Client: My target is an Ig-like domain-containing protein from Bacillota, possibly just one domain of it, and my binder is an antibody Fv.

Target sequence: MIYSGDTVRLKCHFKSLNGQSVDPTNPTLTTYDTDQTQIEQINLDDTNKEDVGVYFVDYQVPDDKQKIIFEFRGEHNSNPIVVRDSLEIKFN

Starting design: VH: QVQLVQSGAEVKKPGSSVKVSCKASGGDFSKFYISWVRQAPGQGLEYLGEVFVGSGNTNYNKKFKGRVTITADKSTSTAYMELSSLRSEDTAVYYCARFIQPGQNDKNGRDYWGQGTMVTVSS VL: DVVMTQSPLSLPVTLGQPASISCRSSQSLLLIFGINNLNWFQQRPGQSPRRLIYKGSDRVSGVPDRFSGSGSGTDFTLKISRVEAEDVGVYYCMQSLRGIRTFGQGTKLEIK

Structure prediction before any mutation:
């Protein structure tokens, strides 16, 4: 259960079409509210990386949203790789 | 009403640095980016970078990375842009702005621009 | 790096006639949900820029309906159906994909 103001580790695993772990070019995390408005976009580098293709952001959830969408995105062989999910946020 | 007020004009020598302030009023700026754009005399608009005020996260135009530092002080609602190793081609008006976010419709916000800060680099 | 290319860079127009400005991006500006991250700004002489169009085609409130935006992906157009004297200025397209905002070179619209 995630509460307003918490820091949450958001993670993704980038894989090629063959299912192999890959380090994409230009990896980003983008967060949106539910009306598709972008909240933040964070460029990822080696400080956000646990392993080949495994990226994370320790993200402070907004204090005024009940749900956000987060999207990890990068490119491999000129094709986008996109991992998208949502996060439910509770108020006290 | 949201308002962005910038520090006054600066005259600088080549090789020095300039730090321009942008004080925001009329809202909670911790949830927004403050962006910096410059315009040399008779030239187009050039984006420098931005800071998300609440987190301090920055994005920079690669052309300026290494020379530009953008910061925010959320307790005073003030953003700063510092440009180092100044050259004559850095002579420009520097604007701060709060732009609507990608995907945002204009019923939920609008752009706000500072008045601009003229920075002149001359020997 | 996203490169934004405008044409023409100089646009003399007779009052009352249409005008058209092209903007091409080196990368697709199509976001998730089918939204194009393409904006058009107007800068009148001596003034700060103002946004006219966002999401490729959506008009900002208060912008006259003679301004329209179209296009998707990499190719976008700003049209003015009937140019008025107040439309004199420089027009810029801008994108903000991947946290970096990039302006086109600008198109100077003048009355001839």
């Amino acid at each position: 259960m995630i509460y307003s103001g918490d820091t949450v580790r958001l993670k993704c695993h980038f894989k090629s079409l063959n299912g192999q772990s890959v380090d994409p070019t230009n990896p980003t995390l983008t967060t949106y509210d539910t009306d598709q408005t972008q909240i933040e976009q964070i460029n990822l580098d080696d400080t956000n990386k646990e392993d080949v293709g495994v990226y994370f952001v320790d993200y402070q959830v907004p204090d005024d949203k009940q749900k956000i969408i987060f999207e990890f995105r990068g490119e491999h062989n000129s094709n986008p790789i996109v991992v998208r999910d949502s996060l439910e946020i509770k108020f006290n | 009403q949201v308002q962005l007020v910038q520090s006054g004009a600066e005259v600088k020598k080549p090789g020095s640095s300039v730090k321009v302030s942008c004080k925001a009023s009329g809202g909670d700026f911790s949830k927004f980016y403050i962006s910096w754009v410059r315009q040399a005399p008779g030239q187009g608009l050039e984006y420098l970078g931005e800071v998300f005020v609440g987190s301090g996260n920055t994005n920079y135009n690669k052309k300026f990375k290494g020379r530009v530092t953008i910061t925010a002080d959320k307790s005073t609602s003030t953003a700063y842009m510092e440009l180092s190793s100044l050259r004559s081609e850095d002579t420009a008006v520097y604007y701060c702005a709060r732009f609507i976010q990608p995907g945002q419709n204009d019923k939920n916000g609008r752009d706000y621009w500072g008045q601009g800060t003229m920075v002149t680099v001359s020997s | 790096d996203v490169v934004m290319t405008q044409s023409p860079l100089s646009l003399p127009v007779t009052l009352g006639q249409p005008a058209s400005i092209s903007c091409r991006s080196s990368q697709s500006l199509l976001l998730i949900f089918g939204i194009n991250n393409l904006n058009w700004f107007q800068q009148r002489p001596g003034q700060s820029p103002r946004r006219l169009i966002y999401k490729g085609s959506d008009r900002v409130s208060g912008v006259p309906d003679r301004f329209s935006g179209s296009g998707s992906g990499t190719d976008f157009t700003l049209k003015i159906s009937r140019v008025e004297a107040e439309d004199v200025g420089v027009y810029y397209c801008m994108q903000s994909l991947r946290g970096i905002r990039t302006f086109g070179q600008g198109t100077k619209l003048e009355i001839k």

How does this design sit on the target?

Consultant: The structures and effects I describe all come from computation, not from experiment. HC and LC mark the binder's heavy and light chains, each numbered sequentially rather than by an antibody scheme.

The heavy chain lies along a target strand. HC Tyr33 and Phe52 rest against target Glu40, while HC Ser55 and Asn57 hydrogen-bond to it. HC Tyr33 and Asn59 bond to the backbone of target Gln41, and HC Asn59 also reaches target Asn43. In CDR-H3, HC Gln101, Pro102 and Gln104 follow target Thr37 to Ile39, and in CDR-H1, HC Lys31 forms a salt bridge with target Asp63.

LC Ile32 lies against target Glu71 and Arg84, and LC Phe33 against target Gln36. The backbones of LC Arg98 and Gly99 bond to target Gln41. LC Arg98 also pairs with target Glu75, though it sits near the like charge of target Arg73.

Client: What happens with HC p.Pro102Ile/LC p.Ile35Val?

Consultant: This mutant ranks worse, so the start remains the working design. HC Pro102 sits against target Gln38, with a hydrogen bond between their backbones, while LC Ile35 in CDR-L1 only grazes target Gln36. The mutant cannot be placed reliably, so its contacts are unknown. Proline may hold CDR-H3 in a shape that suits the backbone bond, but either change could be responsible.

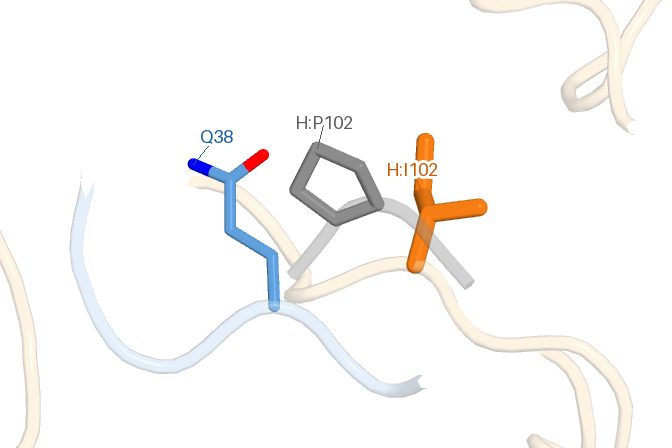
HC p.Pro102Ile beside target Gln38, with the old side chain in gray, the new one in orange and the target in blue. In every panel, a dashed line is a polar contact in that particular model; a bond that most other predictions lack is treated as absent in the text.

Client: And HC p.Lys31Tyr?

Consultant: The predicted effect is negative, and the change is dropped. HC Lys31 pairs with target Asp63 and leans on target Asp64. Where tyrosine would sit is uncertain, but it has no positive charge to offer this acidic loop, which plausibly explains the loss.

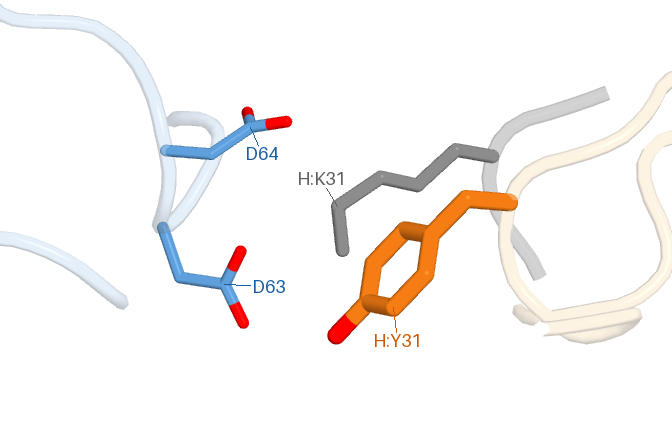
HC p.Lys31Tyr, laid onto the earlier pose, near target Asp63 and Asp64.

Client: How does LC p.Gly99Pro compare?

Consultant: It ranks about the same, so glycine stays. LC Gly99, in CDR-L3, bonds to target Gln41 through its backbone. Proline gives up that bond and lays its ring against target Thr28, Gln41 and Asn43. Nearby, LC Leu97 takes over from LC Arg98 in making a backbone bond to target Gln41. The gains and losses seem to cancel.

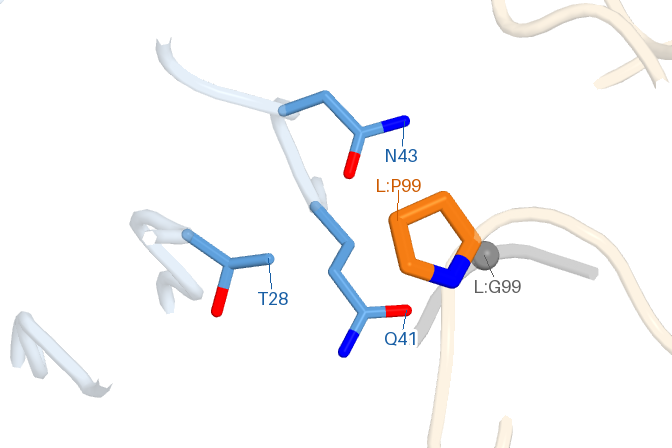
LC p.Gly99Pro with target Thr28, Gln41 and Asn43.

Client: What about LC p.Leu31Asn?

Consultant: Computed binding goes up sharply, and this becomes the working design. LC Leu31 in CDR-L1 has no consistent contact with the target, and asparagine only brushes target Tyr32, so direct contact explains little.

More happens around it. LC Phe33 now reaches target Ile69, and HC Gln101 settles against target Thr37. The backbone bond to target Gln41 passes from LC Arg98 to LC Leu97, and LC Arg98 loses its salt bridge with target Glu75. My inference is that asparagine favors a loop shape that seats its neighbors better.

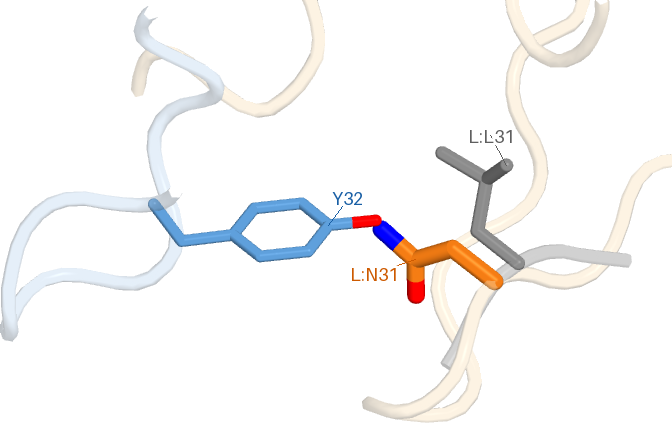
LC p.Leu31Asn beside target Tyr32.

Client: What does LC p.Phe33His do?

Consultant: It is predicted to destabilize the complex greatly and is not kept. In the working design, LC Phe33 nestles against target Tyr32, Gln36 and Ile69. No dependable arrangement emerges for the mutant. Histidine is also a flat ring, but a smaller and more polar one, probably a poor partner for this largely nonpolar patch.

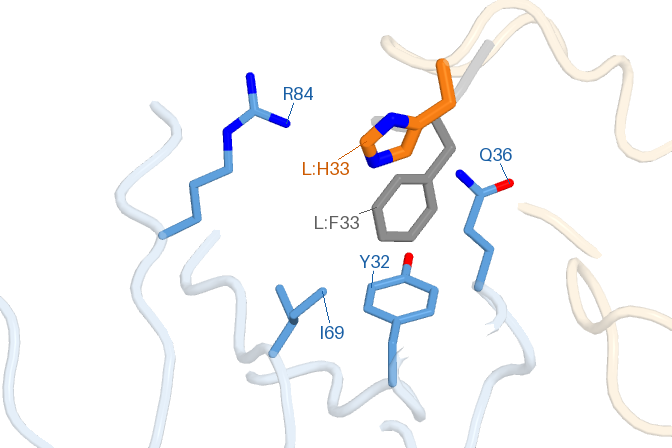
LC p.Phe33His, laid onto the earlier pose, among target Tyr32, Gln36, Ile69 and Arg84.

Client: And HC p.Tyr33Ala/p.Asn59Asp?

Consultant: That pair ranks far worse and is set aside. Both original residues bond to the backbone of target Gln41; HC Tyr33 also covers target Glu40, and HC Asn59 bonds to target Asn43. The mutant's placement is unresolved, so I can only reason from chemistry. Alanine removes the ring and its hydroxyl, while aspartate replaces a hydrogen-bond donor with a negative charge near an acidic strand. Their shares of the loss cannot be separated.

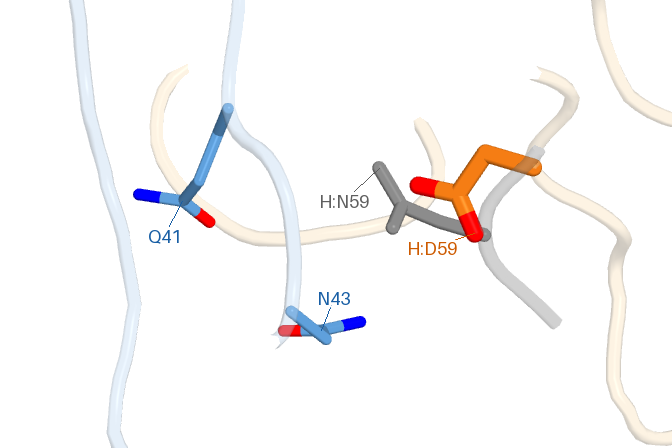
HC p.Asn59Asp with target Gln41 and Asn43.

Client: How does HC p.Asn57Thr fare?

Consultant: It is expected to reduce affinity substantially, so asparagine stays. HC Asn57 in CDR-H2 hydrogen-bonds to target Glu40, and the prediction gives no trustworthy position for its replacement. Threonine is polar too, but it has less reach and branches next to the backbone, so it may miss the glutamate or strain the loop.

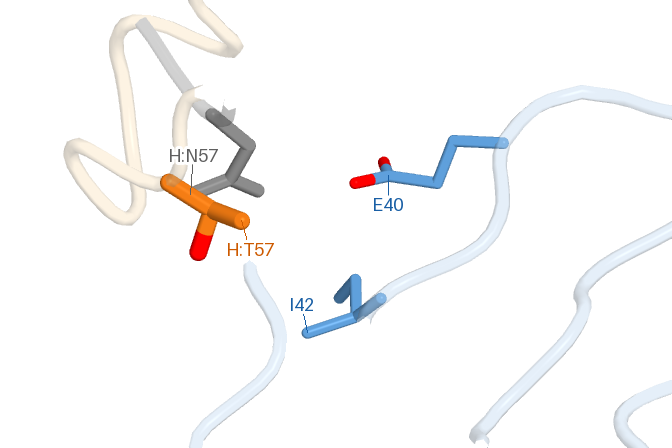
HC p.Asn57Thr near target Glu40 and Ile42.

Client: What comes of LC p.Phe33Ile/p.Gly99Ile?

Consultant: Computed binding falls steeply, and neither change is carried forward. LC Phe33 lies against target Tyr32, Gln36 and Ile69, and LC Gly99 bonds to target Gln41; how the isoleucines would sit is unclear. Losing the aromatic face could hurt, as could crowding a branched side chain into CDR-L3, and this mutant does not distinguish the two.

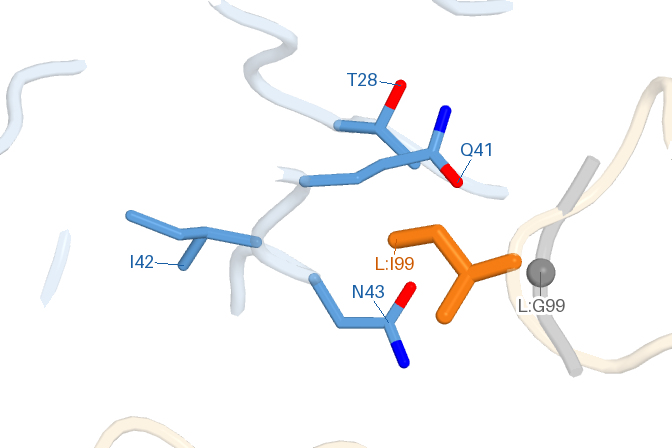
LC p.Gly99Ile with target Thr28, Gln41, Ile42 and Asn43.

Client: And LC p.Phe33Leu alone?

Consultant: The predicted effect is strongly negative, so phenylalanine remains. Leucine keeps the contact with target Gln36 but loses target Tyr32 and Ile69. Taken with histidine, this suggests that neither a ring nor a greasy side chain is enough by itself. The site seems to want the broad, nonpolar face of phenylalanine.

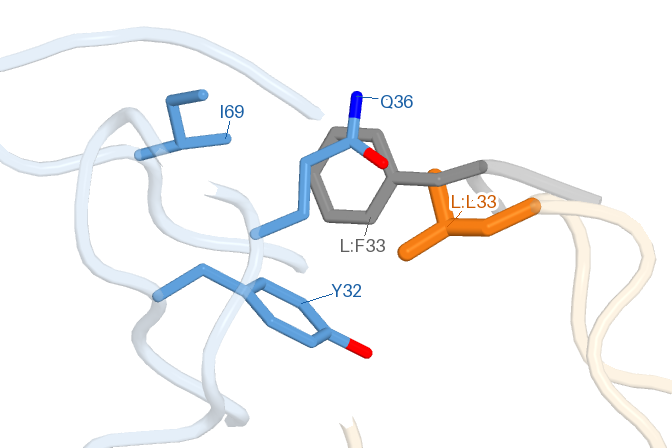
LC p.Phe33Leu with target Tyr32, Gln36 and Ile69.

Client: What about LC p.Gly99Asn?

Consultant: It is predicted to stabilize the complex, and joins LC Asn31 in the working design. Asparagine keeps the backbone bond that glycine makes to target Gln41, rests against that residue, and adds side-chain hydrogen bonds to target Gln41 and Asn43. Amides suit one another because each can both donate and accept.

Meanwhile, HC Ser55 and Asn57 lose their bonds to target Glu40, a cost apparently outweighed. That also suggests threonine's penalty at HC position 57 involves more than a missing bond.

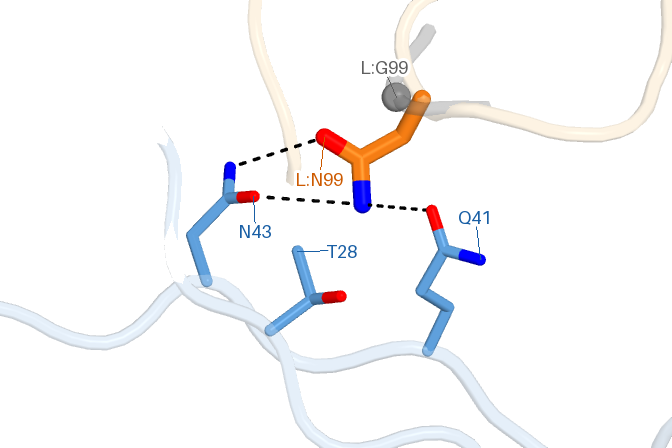
LC p.Gly99Asn with target Thr28, Gln41 and Asn43.

Client: How does HC p.Gly103Asn/LC p.Asn31Ser compare?

Consultant: It ranks far below the working design, which stands. HC Gly103 in CDR-H3 skims target Asp35, Gln36 and Thr37, and LC Asn31 is just within reach of target Tyr32. These light contacts explain little, and the mutant has no reliable structure. Glycine may allow a turn that a side chain disturbs, or serine may fail to support CDR-L1 as asparagine does.

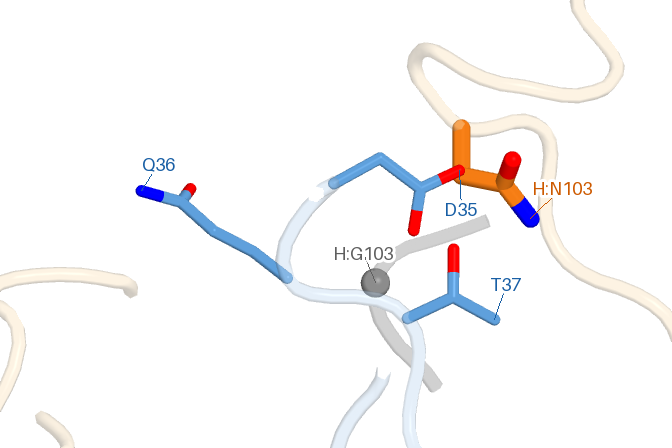
HC p.Gly103Asn, laid onto the earlier pose, beside target Asp35, Gln36 and Thr37.

Client: What does HC p.Tyr33Asn do?

Consultant: A large drop in affinity is expected, so tyrosine is retained. HC Tyr33 in CDR-H1 bonds to the backbone of target Gln41, whereas asparagine finds no lasting contact and the binder shifts on the target. The shorter side chain probably cannot span the gap, which suggests that tyrosine helps set the binder's position.

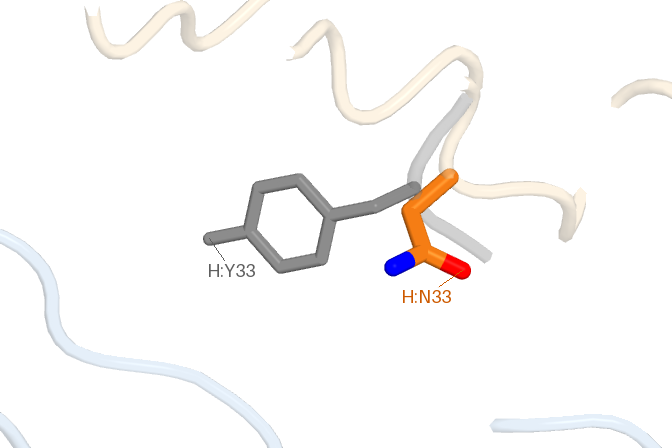
HC p.Tyr33Asn, with the old binder laid onto the new pose and no target residue close enough to draw.

Client: And HC p.Lys31Val/LC p.Ile35Leu?

Consultant: Computed binding goes down a long way, and both changes are discarded. HC Lys31 engages target Asp63 and Asp64, while LC Ile35 now rests on target Gln36. The new contacts cannot be read with confidence. Valine removes the positive charge, as tyrosine does at this position, but leucine's different branching may also contribute.

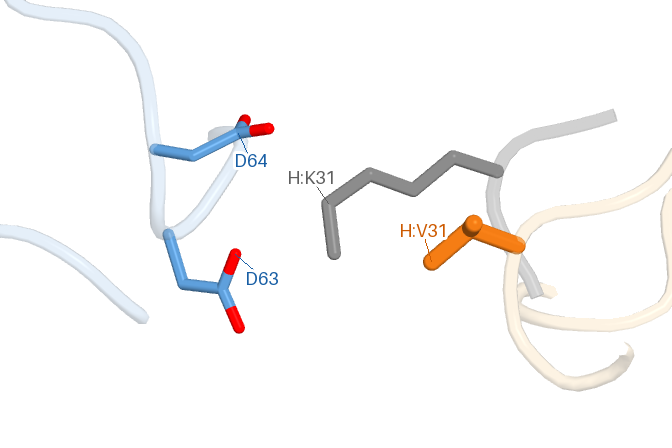
HC p.Lys31Val, laid onto the earlier pose, near target Asp63 and Asp64.

Client: What happens with LC p.Asn37Thr/p.Asn99Pro?

Consultant: The pair is expected to enhance affinity, and this mutant becomes the working design. Neither residue at LC position 37, in CDR-L1, keeps in contact with the target. LC Pro99 trades asparagine's hydrogen bonds for a fit against target Thr28, Gln41 and Asn43. Elsewhere, HC Ser55 and Asn57 regain their bonds to target Glu40, and HC Asn105 gains one to the backbone of target Asp35.

Proline may stiffen CDR-L3, and threonine may adjust the loops indirectly. Neither earns the credit alone, particularly as proline only matches glycine in the starting design.

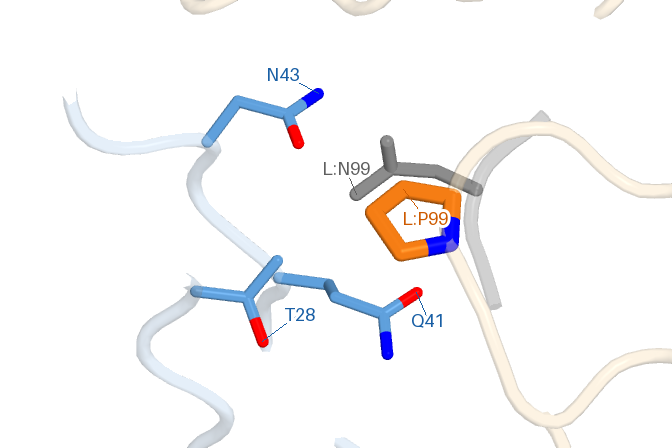
LC p.Asn99Pro with target Thr28, Gln41 and Asn43.

Client: How about HC p.Gln104Asn?

Consultant: The predicted effect is essentially neutral, and glutamine stays. Either amide at this CDR-H3 position makes only glancing contact with target Thr37, so shortening it appears to matter little.

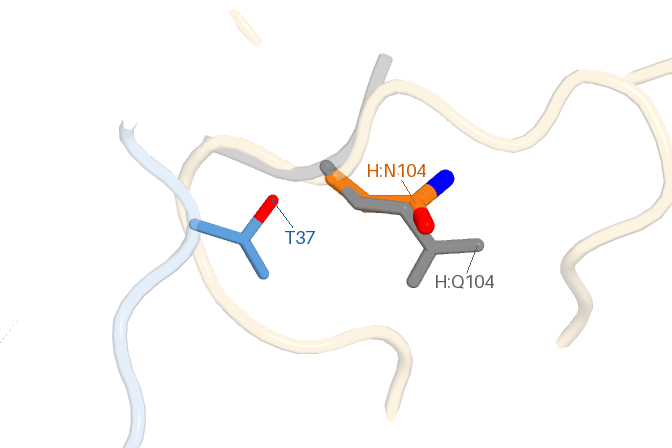
HC p.Gln104Asn beside target Thr37.

Client: Which design comes out on top?

Consultant: The one carrying LC p.Leu31Asn/p.Asn37Thr/p.Gly99Pro, with the heavy chain unchanged. It ranks far better than the start, and its interface is predicted with confidence.

Final design: VH: QVQLVQSGAEVKKPGSSVKVSCKASGGDFSKFYISWVRQAPGQGLEYLGEVFVGSGNTNYNKKFKGRVTITADKSTSTAYMELSSLRSEDTAVYYCARFIQPGQNDKNGRDYWGQGTMVTVSS VL: DVVMTQSPLSLPVTLGQPASISCRSSQSLLNIFGINTLNWFQQRPGQSPRRLIYKGSDRVSGVPDRFSGSGSGTDFTLKISRVEAEDVGVYYCMQSLRPIRTFGQGTKLEIK

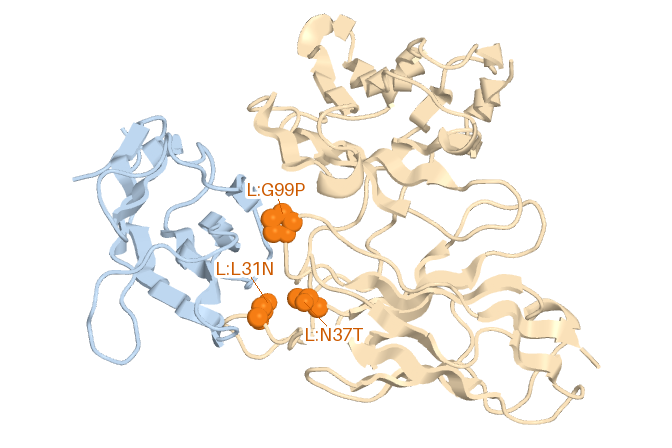
The whole final complex, with the target in pale blue, the binder in pale orange and the side chains that differ from the start as orange spheres.

Client: So what does this target want from a binder?

Consultant: The predictions favor a polar grip on the target strand from Glu40 to Asn43. That means a long, hydrogen-bonding aromatic at HC Tyr33, supported by HC Phe52, Ser55, Asn57 and Asn59. They also favor a broad nonpolar ring at LC Phe33 against target Tyr32, Gln36 and Ile69, and a positive charge at HC Lys31, which pairs with target Asp63 and Asp64 in the final design.

At LC position 31, asparagine is much preferred to leucine despite scarcely meeting the target. LC position 99 can engage target Gln41 and Asn43 with an amide or with proline, which ranks best here alongside LC Thr37. HC position 104 accepts either amide.

The predictions argue against shortening HC Tyr33, swapping LC Phe33 for something smaller or more polar, removing the charge at HC Lys31, and putting threonine at HC position 57. They also lean toward keeping HC Pro102 and Gly103, though that evidence comes only from paired changes.